# Shaping a nanobody against a DUF1488 protein

The surface this nanobody covers is made of several strands, their neighbouring loops and part of a helix, with aromatic and aliphatic side chains lying among charged ones. It belongs to a DUF1488 domain-containing protein from Alphaproteobacteria.

Target sequence: MPLVVDGKAKAVAHGELRAIGFWMIVKDASPIRPVRVFVSYEALAQLDPFDIRDLASAFEHFERFRARIEAAASDKFDRAGPDAEKYEGMPTIRLTTNDPI

Starting nanobody: QVQLVESGGGLVQPGGSLRLSCAASGFNFDDYLMNWVRQPPGKGLEWVSDIYSYNDEKEYVDSVEGRFTIIRDNDKKMVYLQMTSLKTEDTAVYYCAKDIMLGSHLFFTHEGQGTQVTVSS

All structures and binding outcomes here are computational estimates, and none has been measured. Numbering is sequential along each chain, with no antibody scheme, and residues belong to the binder unless marked as the target's. Each design modifies the running best, initially the starting nanobody, and its substitutions carry forward only if it comes out ahead.

## 1. Y54Q/F107S

Y54 rests against target A13 and L55 and hydrogen-bonds to the former's backbone, while F107 lies on target P34 and M90. What does Y54Q/F107S do?

It comes out behind in the prediction, with no reliable placement on the target. Smaller, polar side chains probably cover these nonpolar patches poorly, though the substitutions cannot be judged separately.

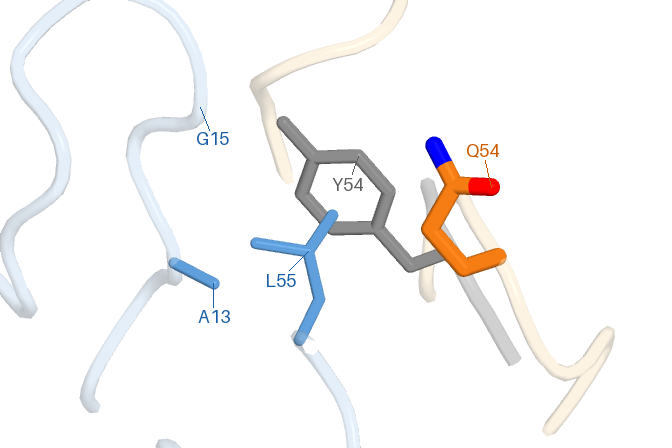
Y54Q beside target A13, G15 and L55, with the old side chain gray, the new one orange and target residues blue. Dashes in these pictures mark polar contacts in a single prediction; some don't hold up in repeat predictions, and the text doesn't count them.

## 2. L33D/F107I

L33 leans on target K10, and F107 on target P34 and M90. How does L33D/F107I compare?

The prediction is about level. D33 only grazes target K10, forming no salt bridge, while I107 meets target I32 and P34. Isoleucine may preserve enough of the ring's hydrophobic contact.

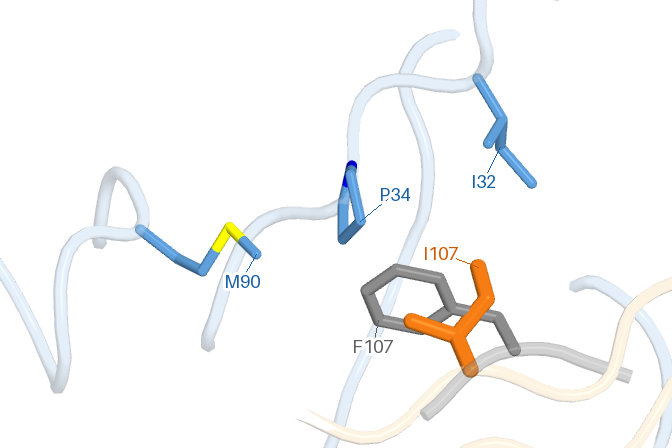
F107I with target I32, P34 and M90.

## 3. D99Y/M101Q

D99 lightly brushes target W23, R36 and Y87, and M101 sits against target W23 and I25. What follows from D99Y/M101Q?

This design comes out behind, and its binding position is uncertain. Tyrosine's bulk, glutamine's polarity on a hydrophobic patch, or both could be responsible.

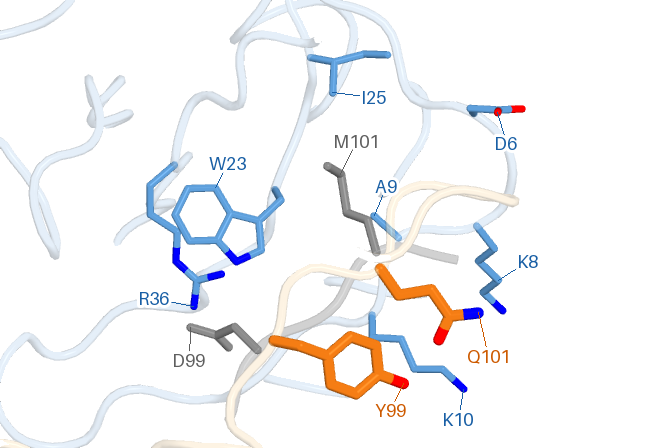
D99Y/M101Q near target K10, W23, I25 and R36.

## 4. Y54V

Y54 contacts target L55 and hydrogen-bonds to the backbone of target A13. How does Y54V fare?

It comes out roughly even. Valine still reaches target L55 but loses the hydrogen bond, suggesting that the tyrosine hydroxyl is dispensable.

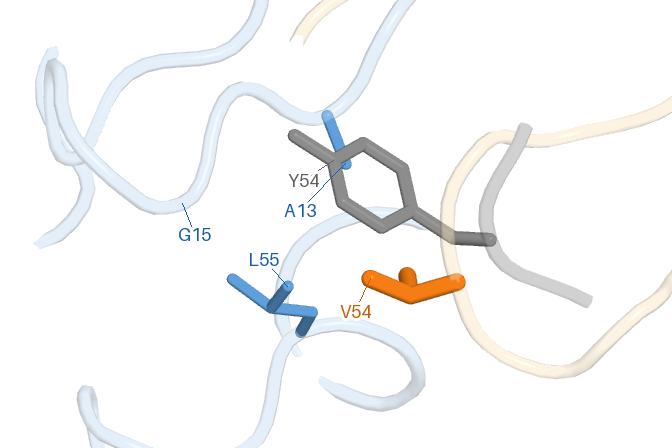
Y54V with target A13, G15 and L55.

## 5. L33A

L33 lies against target K10. What happens with L33A?

The design comes out ahead in the prediction and becomes the running best. A33 has no stable target contact, so its own interactions do not explain the gain. A smaller residue may let this version of the interface settle differently.

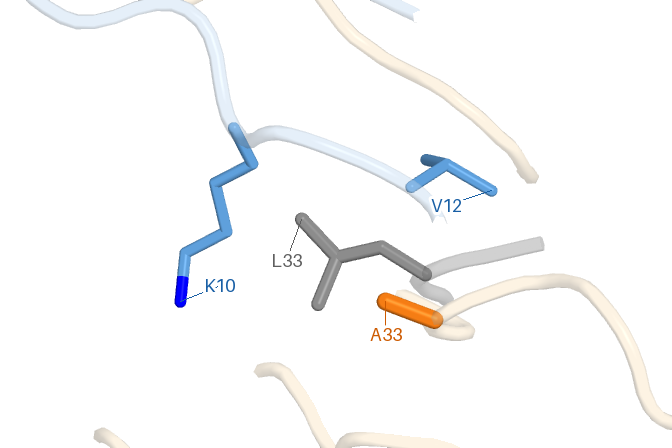
L33A with target K10 and V12.

## 6. D99Y/G103K

D99 now forms a salt bridge with target R36 and hydrogen-bonds to target Y87 and, through its backbone, to target W23. G103 skims target D6 and G7. Where does D99Y/G103K land?

It lands far behind, without a trustworthy model of the complex. Both substitutions add bulk and one removes a charge, so crowding or disrupted polar contacts are plausible causes.

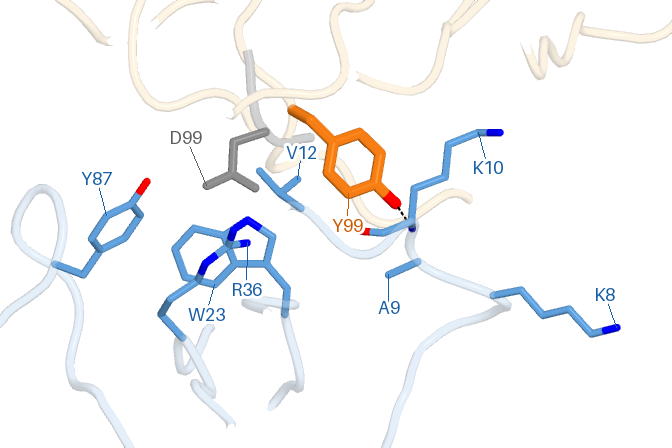
D99Y near target W23, R36 and Y87.

## 7. N28H/D31N

N28 hydrogen-bonds to target E16, while D31 rests on target H14 and bonds to the backbone of target G15. What is the effect of N28H/D31N?

The pair comes out far behind, and no dependable arrangement emerges. A charged aspartate may hold this target loop's backbone better than a neutral amide does, but D31N is not tested alone.

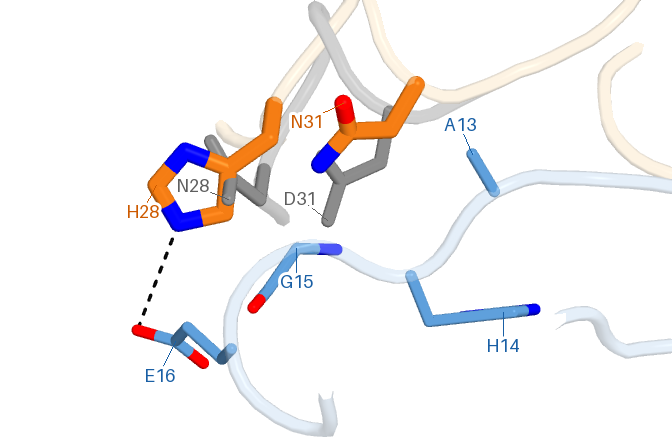
N28H/D31N with target A13, H14, G15 and E16.

## 8. D99R/L102F

D99 pairs with target R36, and L102 makes a main-chain hydrogen bond with target K8. How does D99R/L102F do?

In the prediction it falls far behind, with no settled binding position. Arginine could be repelled by target R36, and the phenylalanine may add a cost of its own.

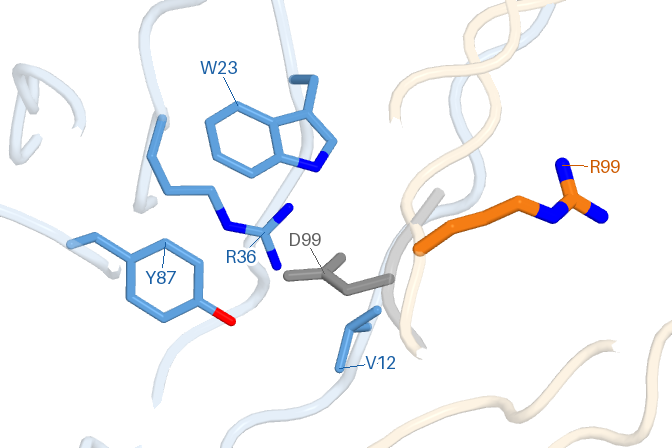
D99R laid onto the earlier design's pose, with target V12, W23, R36 and Y87.

## 9. L102P/S104T

L102 bonds backbone to backbone with target K8, and S104 uses both backbone and side chain to hydrogen-bond to target D6. What comes of L102P/S104T?

It comes out behind and cannot be placed reliably. Proline lacks a backbone NH and threonine branches close to the main chain, so either might distort this binder loop.

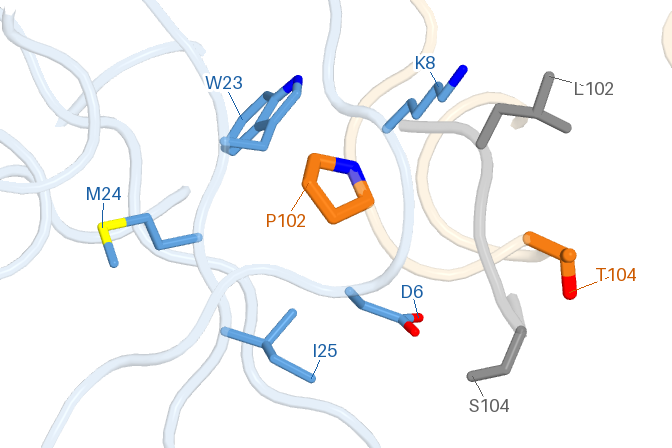
L102P/S104T laid onto the earlier design's pose, near target D6, K8 and W23.

## 10. S104N/T109A

S104 hydrogen-bonds to target D6, while T109 touches target W23 and bonds to target E88. Does S104N/T109A shift the balance?

The two designs come out about even. N104 keeps the backbone bond to target D6, and A109 merely brushes target M90. New contacts elsewhere, including D99 against target Y87, may offset the losses.

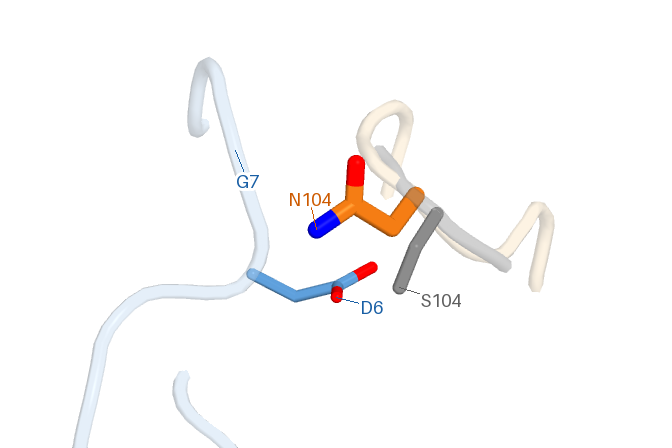
S104N with target D6 and G7.

## 11. I100A/T109K

I100 scarcely reaches target K10 and W23, and T109 engages target W23 and E88. How does I100A/T109K turn out?

The prediction puts it behind. K109 makes no salt bridge with target E88, A100 only grazes target W23, and L102 loses its backbone bond to target K8. Either substitution may unsettle the loop.

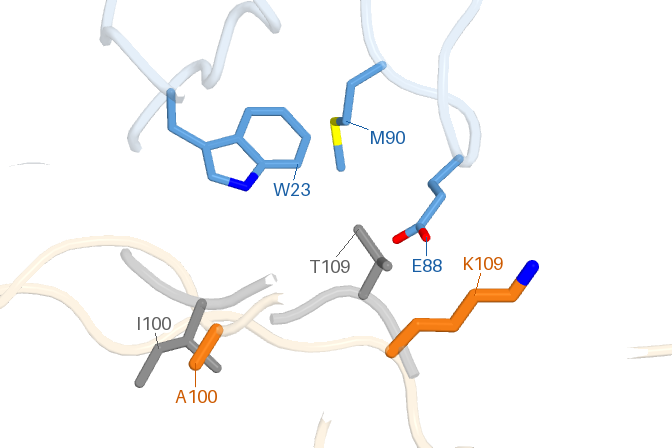
I100A/T109K with target W23, E88 and M90.

## 12. D99R/S104N

D99 links to target W23, R36 and Y87, and S104 to target D6. What does D99R/S104N bring?

It comes out far behind, with no convincing bound structure. Since S104N is tolerated in design 10, suspicion falls on the long, positive arginine, although this does not isolate it.

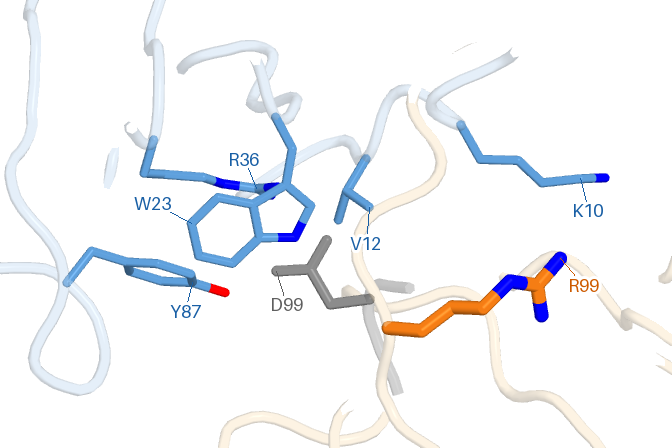
D99R laid onto the earlier design's pose, near target W23, R36 and Y87.

## 13. S53N/L102R

S53 has no lasting target contact, and L102 bonds to the backbone of target K8. Where does S53N/L102R stand?

It comes out ahead, and both substitutions carry forward. N53 hydrogen-bonds to the backbone of target A13, and D31 gains contacts with target G15 and E16. These gains may outweigh placing R102 near the like charges of target K8 and K10.

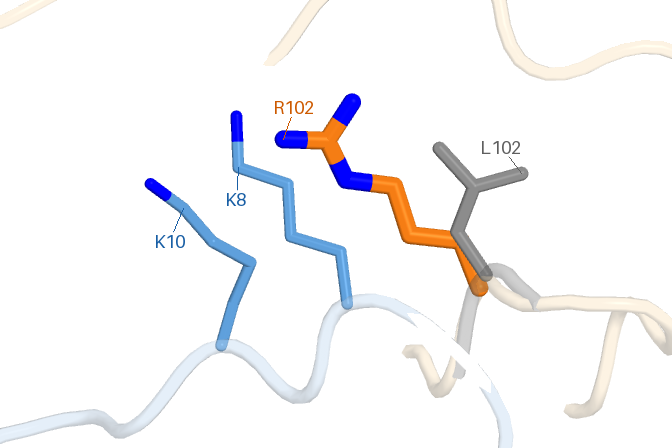
L102R with target K8 and K10.

## 14. A33L/Y54F

A33 just brushes target V12, while Y54 lies across target L55, A56 and F59. What results from A33L/Y54F?

This pair comes out ahead and gives the new running best. L33 meets target K10 and V12, and F54 adds target A13 to its helix contacts. Leucine's return contrasts with design 5: it may fit better in the altered interface, or F54 may outweigh its cost.

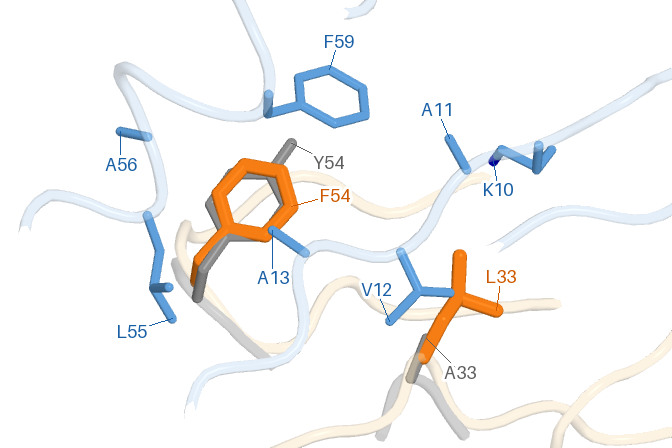
A33L/Y54F near target K10, V12, A13, L55, A56 and F59.

## 15. K58T

K58 makes no consistent contact with the target. Does K58T matter?

The prediction is essentially unchanged. T58 does not engage the target either, which probably explains the indifference.

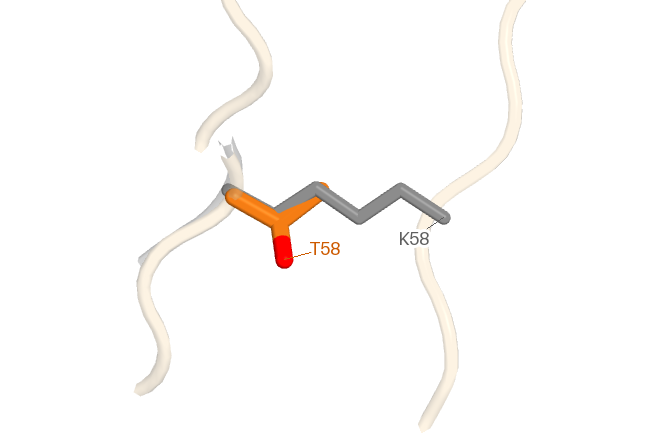
K58T, with no target residue close enough to draw.

## 16. R102N/G103A

R102 now lies along target K8 and bonds to its backbone, while G103 skims target D6 and G7. How does R102N/G103A compare?

It comes out behind. A103 gains contact with target D6, but N102 hardly reaches target K8, and L33 loses its hold on target K10 and V12. The loop may have shifted, through either substitution.

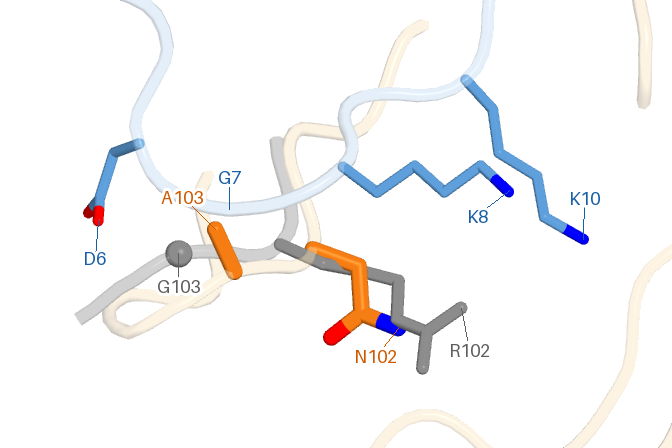
R102N/G103A with target D6, G7, K8 and K10.

## 17. Y32Q/Y52M

Y32 touches target H14 and hydrogen-bonds to target Y87, and Y52 rests on target K10 and F59. What happens with Y32Q/Y52M?

The design comes out ahead in the prediction and takes over as the running best. Q32 keeps the bond to target Y87, and M52 stays against target F59. Several interactions disappear, including D99's salt bridge with target R36, so the contacts do not explain the gain.

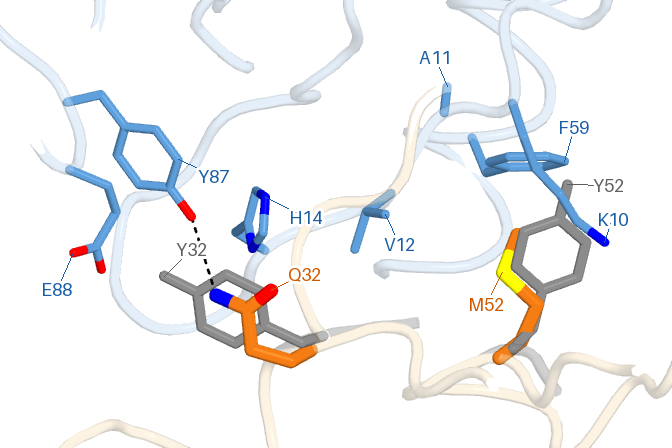
Y32Q/Y52M near target K10, H14, F59 and Y87.

## 18. K98N/F107Y

K98 forms a salt bridge with target E88, and F107 nestles against target W23, P34 and M90. How does K98N/F107Y fare?

It comes out far behind. Neither new residue holds a stable target contact, and N28 and D31 lose interactions too. The missing charge pair, a hydroxyl at a hydrophobic patch, or both may be to blame.

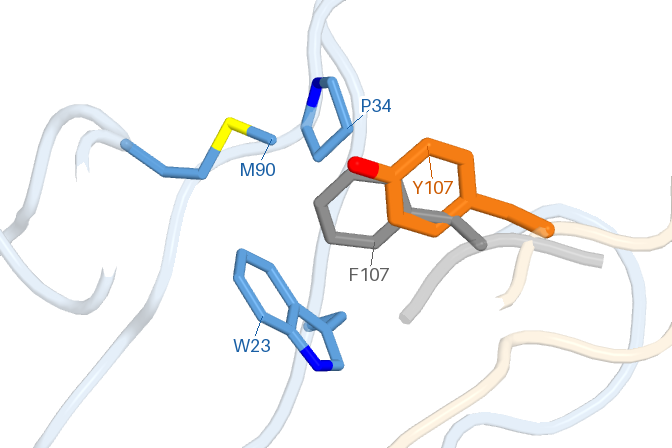
F107Y with target W23, P34 and M90.

## 19. N28H/M101I

N28 hydrogen-bonds to target E16, and M101 covers target W23 and I25. What does N28H/M101I do?

The prediction places it behind. H28 keeps the hydrogen bond, while I101 trades target I25 for P34 and D99 loses its bond to target Y87. Branched isoleucine may fit less well than flexible methionine, though histidine could contribute.

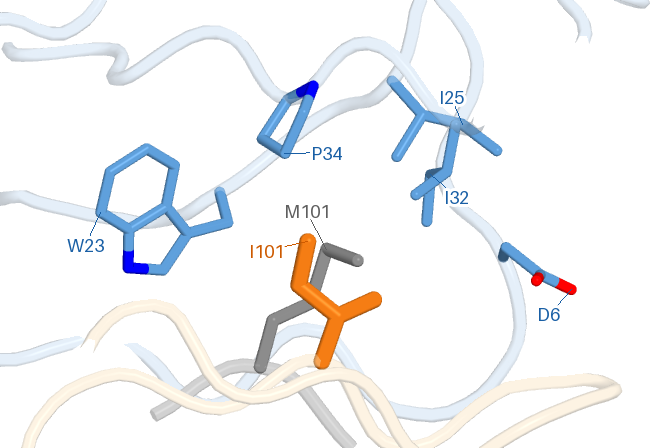
M101I near target W23, I25, I32 and P34.

## What this target wants

Design 17 is the overall best and comes out far ahead of the start in the prediction, with a confidently modelled interface. It carries Y32Q/Y52M/S53N/Y54F/L102R, with position 33 back at leucine.

Final nanobody: QVQLVESGGGLVQPGGSLRLSCAASGFNFDDQLMNWVRQPPGKGLEWVSDIMNFNDEKEYVDSVEGRFTIIRDNDKKMVYLQMTSLKTEDTAVYYCAKDIMRGSHLFFTHEGQGTQVTVSS

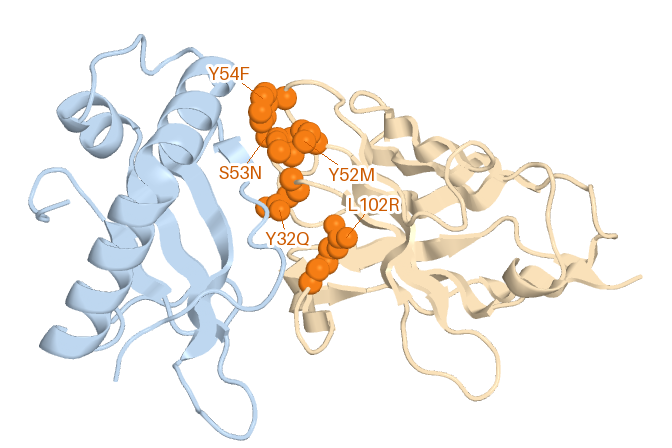
The final complex, with the target pale blue, the binder pale orange and side chains that differ from the start as orange spheres.

The predictions favor hydrophobic cover in two places: M101 and F107 over target W23, I25, P34 and M90, and M52 and F54 against the target helix bearing L55, A56 and F59. Smaller nonpolar residues appear tolerable at binder positions 54 and 107.

Around these patches, they favor complementary charges, with D50 and E59 facing target K10 and K98 facing target E88. Polar N28, D31 and N53 hydrogen-bond along target A13 to E16, Q32 and D99 bond to target Y87, and S104 to target D6. Position 102 contributes a backbone bond to target K8.

The clearest thing to avoid is a bulky or positive residue at binder position 99, since every design carrying one comes out behind. The predictions also lean against polar replacements at 101 or 107, proline at 102, and removing the charge at 31 or 98. All these warnings rest on paired substitutions, so the blame on any single residue remains an inference.